# Side-chain requirements of a nanobody against a DUF4145 protein

The site on this DUF4145 domain-containing protein from Sphingomonadales posed a problem of mixed chemistry. Its helices and loops placed nonpolar side chains beside amides, hydroxyls and charges, so a binder had to cover greasy surface without stranding polar groups. All structures and binding outcomes here were computer predictions, not measurements.

Target sequence: MPQTQFKADCPHCLTRSAGFAIVHQWPHRNAGNHAYIIGQCGLCNNGVIVHAIAHNNSSFPDLTRNSVDFIRPKYEMRNFWPSRSIDVPENLPKNVENFYLQGLESLRAERWDAAGAMFRKSLDVGTKLISPELKSESLFSRINTLVERHLLTEAMGQWSHEIRIDGNGAVHDELPETESDANAIQKFTEAFLRYAFTLPSMVAQNRSKRDEKSPANESEKSAG

Starting nanobody (VHH) sequence: EVQLVESGGGVVQPGGSLRLSCAASGFTIGMNAMYWYRQAAGIERELIASINSDGITNYVDSVKGRFTISRDNSENTMYLQMNSLRAEDTGLYYCARTNYPLVPSDDLDPEDIDYWGQGTLVTVSS

Predicted structure:
């Protein structure tokens, strides 16, 4: 029998594009092309509920007998429980994203040391990609240099001084990560990734369409 | 639709010069990080030069001092000026774009390239 499934980011194990087996479904009482679907993650075995809509249909088909690709325009995943609150910044290099996702998974599993290590590794790889001449510097030093170059804000620089940005290797590293430590580094990492990768990419995408008419848009040819 | 079209390849003698062009459409070249890759026969593509959105350039050691990456935002075109060419410079030359405007690094995983050109062949005859 063909296995009926859909793909989505799993809110439990944080695996991207995980396969979910469709275990059960029932129609929405007041909208015939709506249905609720129970999915089971193929990797972590945890369950989710999806409110799905079959656009341009008078009724929702029985998905327990057919495969569904929710990426297709015909089907919409309106709601997802628990929330797919995977707040992963967009437009990240593969390795930067992978370490950040491992950090989030570890954080949700209450593995504070593992979470902190993964977030710092995401920062380490990300800052080295932007400033490869500083690969031998500490993470803290690289962040300070990015602030000096105006690739990070002064506020982010000040923020990095308030948290344990380097983690290991300092004379004070014998203490384990607390939940507060792991959450602090997570929040800083997210802000860094959004500022250094997500936002510049979004700006470039928006400005490319506008600049088709004005190629003389003065980008940095030398910093004042 | 994003497209990258390389041109300017050809046959050149050792010690000669060649200038490659990469015409971009569907995006603004000056707002992105742009790359030149080289592929010799039987070898994986290797990064040789990059220019980020701020104009910061990076080169692999084997081409430093001989190759110069540049761009002309008014023509939406990137260039690779290749001087003092050697037989080992023979290969297919690709331009590439990433969605990471600030990255000039040669450590970028090739899977992070979102668009490739079709390539232009450079042959340095001995």
């Amino acid at each position: 029998m063909p296995q009926t499934q859909f793909k989505a980011d799993c809110p439990h194990c944080l695996t991207r594009s995980a396969g979910f087996a469709i275990v059960h479904q029932w129609p929405h009482r007041n909208a015939g092309n709506h249905a609720y679907i129970i999915g089971q993650c193929g990797l972590c075995n945890n369950g989710v509920i999806v409110h799905a809509i079959a656009h341009n249909n008078s009724s929702f088909p029985d998905l327990t007998r057919n495969s569904v690709d929710f990426i297709r325009p015909k089907y919409e995943m309106r709601n997802f429980w628990p929330s797919r609150s995977i707040d992963v910044p967009e437009n990240l290099p593969k390795n930067v994203e992978n370490f950040y996702l491992q950090g989030l998974e570890s954080l949700r599993a209450e593995r504070w040391d593992a979470a902190g290590a993964m977030f710092r590794k995401s920062l380490d790889v990300g800052t080295k990609l932007i400033s490869p001449e500083l690969k031998s510097e500490s993470l803290f030093s690289r962040i300070n240099t990015l602030v000096e170059r105006h690739l990070l804000t002064e506020a982010m620089g000040q923020w990095s001084h308030e948290i344990r940005i380097d983690g290991n290797g300092a004379v004070h590293d014998e203490l384990p990560e607390t939940e507060s430590d792991a959450n602090a580094i997570q929040k800083f990492t997210e802000a860094f990734l959004r500022y250094a990768f997500t936002l510049p990419s979004m700006v470039a995408q928006n400005r490319s369409k506008r600049d088709e008419k004005s190629p003389a848009n003065e980008s940095e040819k030398s910093a004042g | 639709e994003v497209q990258l079209v390389e041109s300017g390849g050809g046959v050149v003698q050792p010690g000669g010069s060649l200038r490659l062009s990469c015409a971009a459409s569907g995006f603004t070249i000056g707002m992105n990080a742009m790359y030149w890759y080289r592929q010799a026969a039987g070898i994986e593509r290797e990064l040789i030069a990059s220019i980020n959105s701020d104009g910061i350039t990076n080169y692999v050691d084997s081409v430093k001092g001989r190759f110069t990456i540049s761009r002309d935002n008014s023509e939406n075109t990137m260039y690779l000026q290749m001087n003092s060419l050697r037989a080992e410079d023979t290969g297919l030359y690709y331009c590439a774009r990433t969605n990471y405007p600030l990255v000039p690094s040669d450590d970028l995983d090739p899977e992070d390239i979102d668009y490739w050109g079709q390539g232009t062949l450079v042959t340095v005859s001995s």

Residues were numbered sequentially along each chain, not by an antibody scheme. Each variant was compared with the parent sequence, meaning the best design up to that point.

## 1. G55H

The binder's Gly55, in CDR2, had no lasting contact with the target. Its replacement by histidine was predicted to be harmless but brought no gain, and it was not kept. His55 also stayed clear of the target, which probably explained the neutral result.

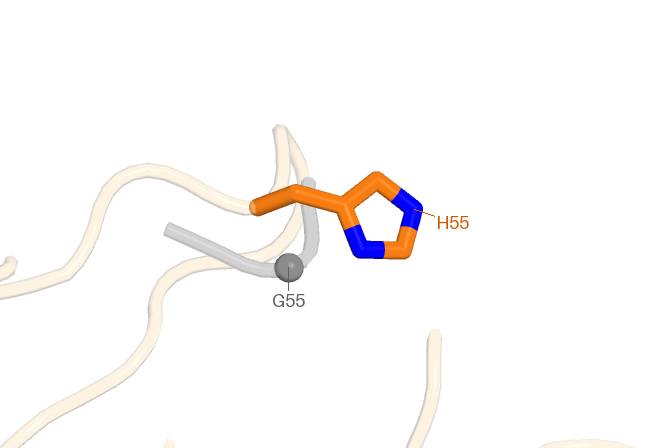
G55H, with the old residue in gray and the new in orange; target residues, blue in other close-ups, are too distant to appear. Only one of the repeated predictions is pictured each time, with dashes for its possible hydrogen bonds; the text goes by what most predictions agree on, which may be fewer bonds.

## 2. F27L+P101T

In CDR1, Phe27 grazed the target's Ser208, while Pro101 in CDR3 rested against the target's Pro200 and Ser201. The double variant was a poorer predicted binder and was dropped. It could not be placed reliably on the target. Losing proline's rigid ring may have loosened CDR3, but neither substitution was tested alone.

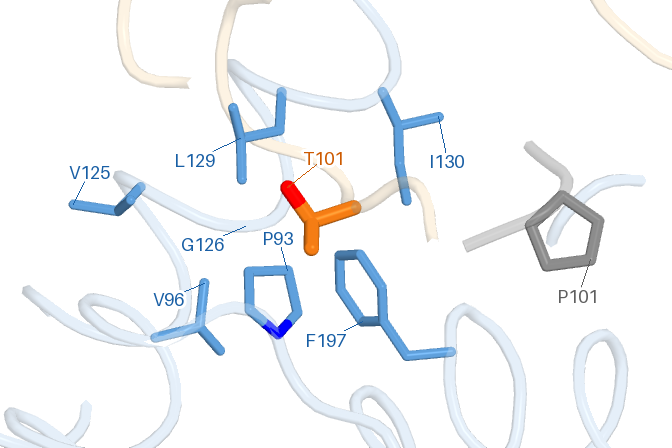
P101T, overlaid on the parent's pose, with target residues including Pro93, Leu129, Ile130 and Phe197.

## 3. M31W+P101V

Tryptophan replaced CDR1's Met31, which lay against target residues Val203, Ala204 and Arg207, and valine replaced Pro101 beside the target's Pro200 and Ser201. The pair was predicted to be harmful and was discarded. No dependable binding geometry emerged. A need for proline would fit both variants at position 101, although the bulky tryptophan could also have been responsible.

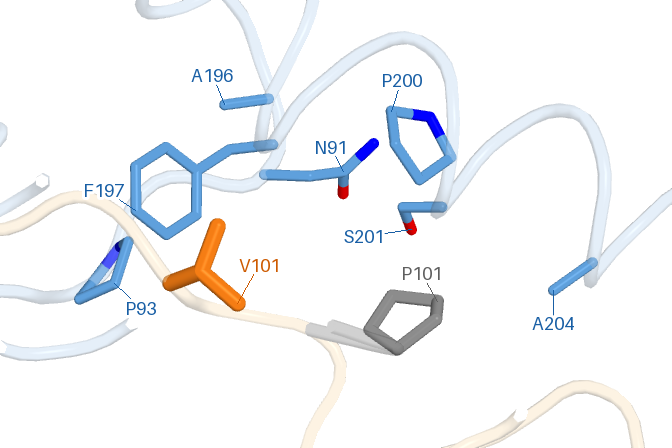
P101V, overlaid on the parent's pose, with target residues including Phe197, Pro200 and Ser201.

## 4. D107G+L108I

Within CDR3, Asp107 formed a salt bridge with the target's Lys135, and Leu108 brushed the target's Leu129. This variant was a poorer predicted binder, so the parent sequence stood. Its placement was uncertain. Glycine removed a charge and added flexibility, while isoleucine branched close to the backbone, and either might have disturbed the loop.

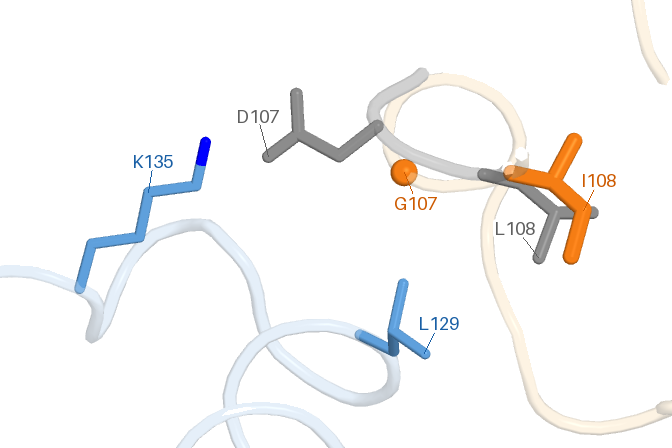
D107G+L108I with target residues Leu129 and Lys135.

## 5. F27Y

This substitution added a hydroxyl to the binder's Phe27, which only just reached the target's Ser208. It was predicted to be harmful and was not adopted. The modelled complex was unreliable, and the faint original contact did not explain the loss.

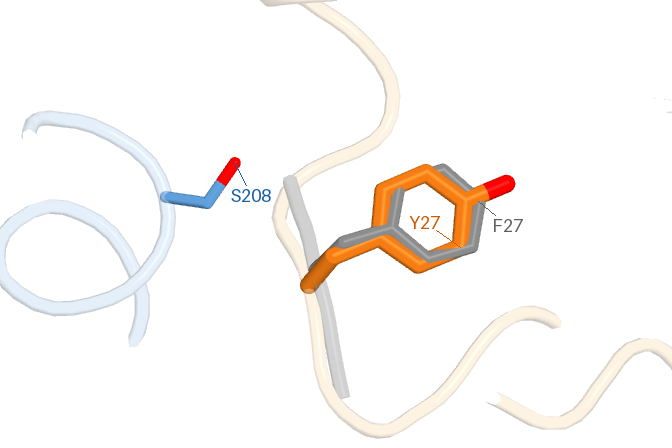
F27Y, superimposed on the parent's pose, with target Ser208.

## 6. N99T

Asn99 in CDR3 hydrogen-bonded to the target's Asn91, Ser201 and Gln205, and its backbone also bonded to Ser201. Threonine gave a poorer predicted binder, which was set aside. Its contacts could not be established, but the shorter, branched side chain probably could not span the partners that the amide had reached.

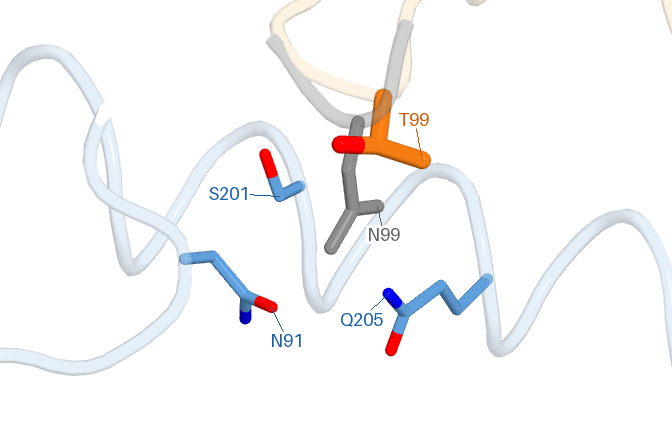
N99T with target residues Asn91, Ser201 and Gln205.

## 7. D109Y+D112L

Of these CDR3 aspartates, Asp109 lightly touched the target's Lys94, while Asp112 sat against the target's Pro93 and hydrogen-bonded to the Lys94 backbone. Replacing both was predicted to be harmful, and neither change was kept. The variant had no well-defined position on the target. Leucine's inability to form a side-chain hydrogen bond was a plausible cause, though its effect was not separated from the tyrosine's.

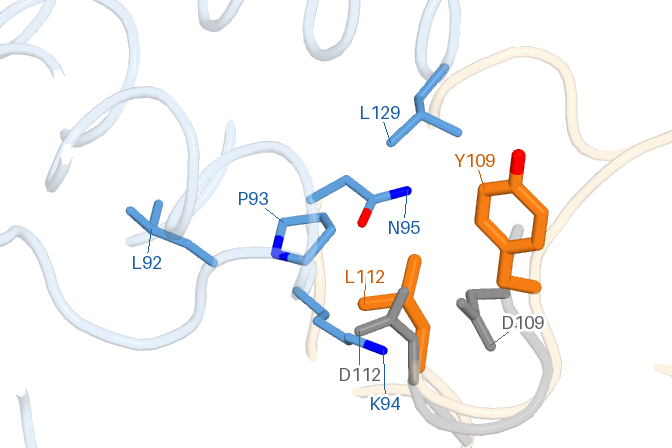
D109Y+D112L, overlaid on the parent's pose, with target residues including Pro93, Lys94 and Asn95.

## 8. M31D+Y100F

The binder's Met31 contacted target residues Val203, Ala204 and Arg207. In CDR3, Tyr100 covered the target's Asn91, Leu92 and Pro93 and hydrogen-bonded to the Leu92 backbone. The variant was a better predicted binder and became the parent sequence.

Asp31 stayed against Ala204 and Arg207 and formed a salt bridge with the arginine, despite the like charge of the target's nearby Asp211. Phe100 retained the ring contacts without the hydrogen bond, and the binder's Thr28 lost its backbone bond to the target's Ser208. The new charge pair or the less polar ring may have outweighed these costs, but neither could be credited alone.

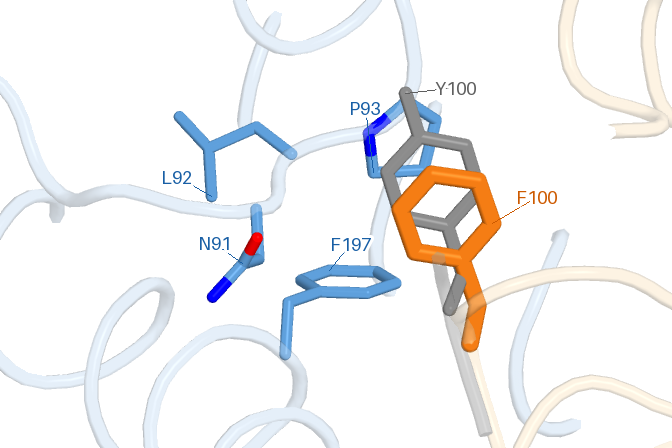
Y100F with target residues Asn91, Leu92, Pro93 and Phe197.

## 9. V103M

Val103 in CDR3 nestled against the target's Leu129 and Phe197. Methionine was predicted to be very harmful, so valine stayed. No trustworthy complex was obtained. Since both residues are nonpolar, the loss suggested that this patch suited a compact, branched shape better than a long, flexible one.

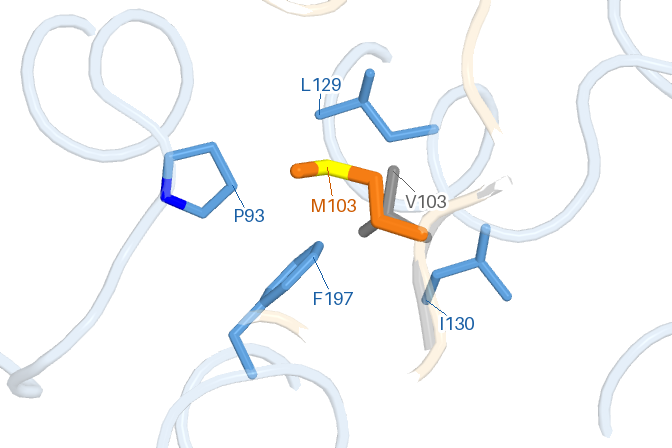
V103M with target residues Pro93, Leu129, Ile130 and Phe197.

## 10. D109I

In the current parent sequence, the binder's Asp109 made only glancing contact with the target's Asn95. The isoleucine variant was a much poorer predicted binder and was rejected. Its binding geometry was unresolved, and the original contact did not account for so large an effect. Both variants that removed Asp109 fared worse, so it may have supported the loop's shape or complemented the target's nearby Lys94.

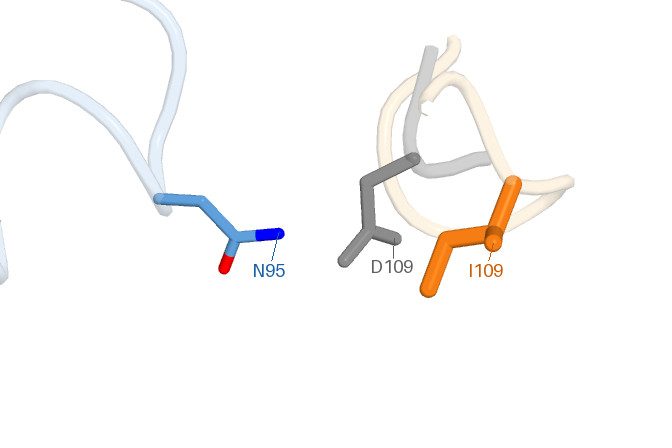
D109I, superimposed on the parent's pose, with target Asn95.

## 11. N32Y

Asn32 in CDR1 scarcely reached the target's Ala204. Tyrosine was predicted to be helpful and was carried forward. Tyr32 lay against Ala204 and hydrogen-bonded to its backbone and to the target's Ser208, while the binder's Asn99 lost a bond to the target's Ser201. The larger side chain probably closed a gap between CDR1 and this helix.

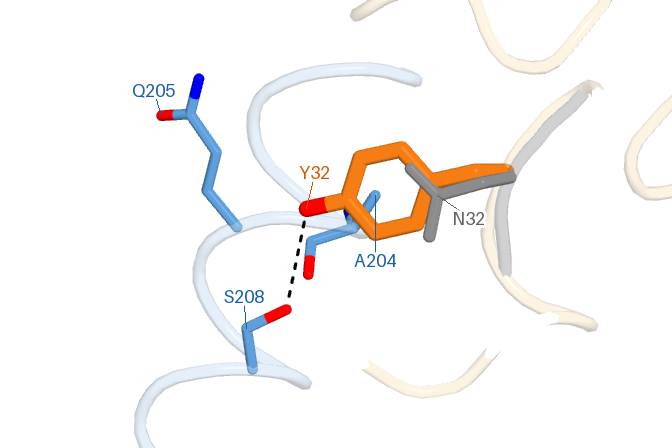
N32Y with target residues Ala204, Gln205 and Ser208.

## 12. N58Q

Asn58 in CDR2 skimmed the target's Pro132. Lengthening it to glutamine produced a poorer predicted binder, and asparagine was retained. Gln58 nevertheless settled against Pro132 and hydrogen-bonded to the target's Glu133. These added contacts left the decline unexplained.

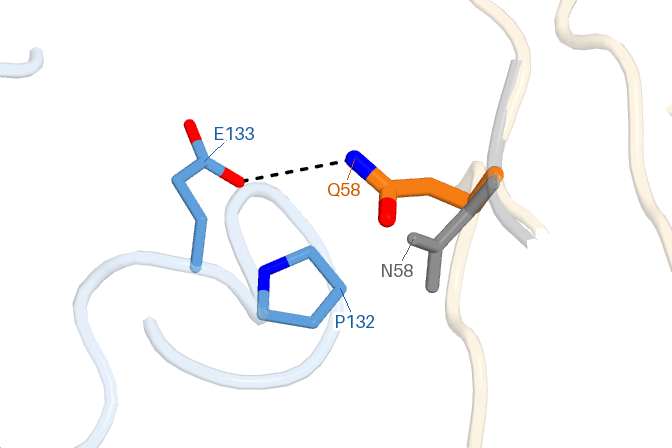
N58Q with target residues Pro132 and Glu133.

## 13. S105L

Ser105 in CDR3 sat against the target's Leu129. Leucine was predicted to be strongly harmful and was not kept. The variant could not be positioned with confidence. Although its neighbor on the target was nonpolar, the space may have been too tight for a larger side chain.

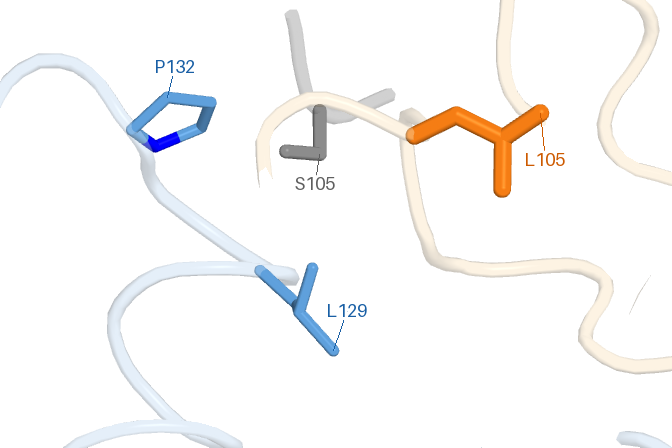
S105L, overlaid on the parent's pose, with target residues Leu129 and Pro132.

## 14. D106L

Asp106 in CDR3 formed a salt bridge with the target's Lys135. The leucine variant was a much better predicted binder and was adopted. Leu106 made no persistent target contact, but the binder's Asn99 regained its bond to the target's Ser201, and its Ser105 now touched the target's Pro132. The benefit was therefore probably indirect, perhaps through better seating of CDR3.

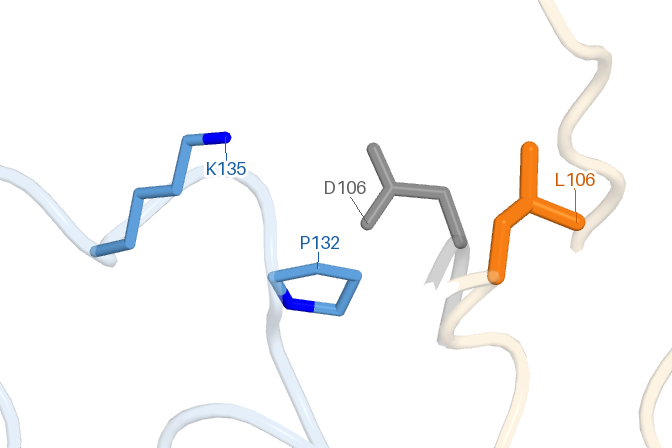
D106L with target residues Pro132 and Lys135.

## Final design and target preferences

The best design carried M31D+N32Y+Y100F+D106L. It was a far better predicted binder than the start, with a confidently modelled interface.

Final sequence: EVQLVESGGGVVQPGGSLRLSCAASGFTIGDYAMYWYRQAAGIERELIASINSDGITNYVDSVKGRFTISRDNSENTMYLQMNSLRAEDTGLYYCARTNFPLVPSLDLDPEDIDYWGQGTLVTVSS

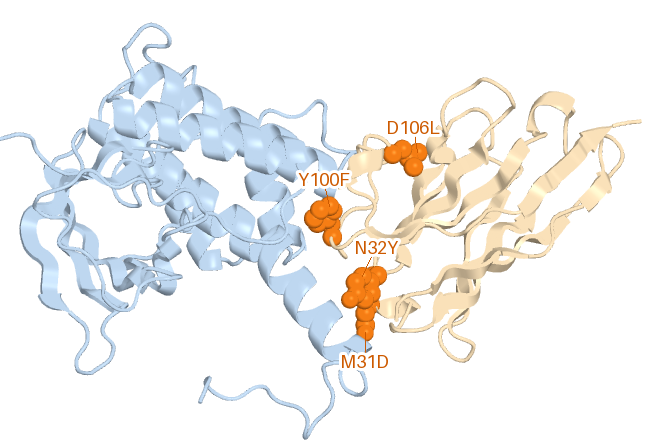
The final complex, with the target in pale blue, the binder in pale orange and side chains that differ from the start as orange spheres.

The predictions favored an interface carried mainly by CDR3, with an amide at position 99 bonding to the target's Asn91, Ser201 and Gln205. A nonpolar run followed, comprising aromatic Phe100, rigid Pro101, Leu102, compact Val103 and Pro104, which together covered the target's Pro93, Leu129, Ile130, Phe197 and Pro200. Small Ser105 fitted beside the target's Leu129, and acidic Glu111 and Asp112 met the target around Lys94. Leucine was preferred to aspartate at binder position 106, even at the cost of a salt bridge.

In CDR1, the favored design placed an acid at position 31 beside the target's Arg207 and a tyrosine at position 32 against the target's Ala204. The predictions argued against longer side chains at binder positions 58, 103 and 105, threonine at 99, tyrosine at 27 and a hydrophobic residue at 109. Replacing the binder's Pro101, Asp107, Leu108 or Asp112 also appeared unfavorable, although that evidence came only from paired substitutions.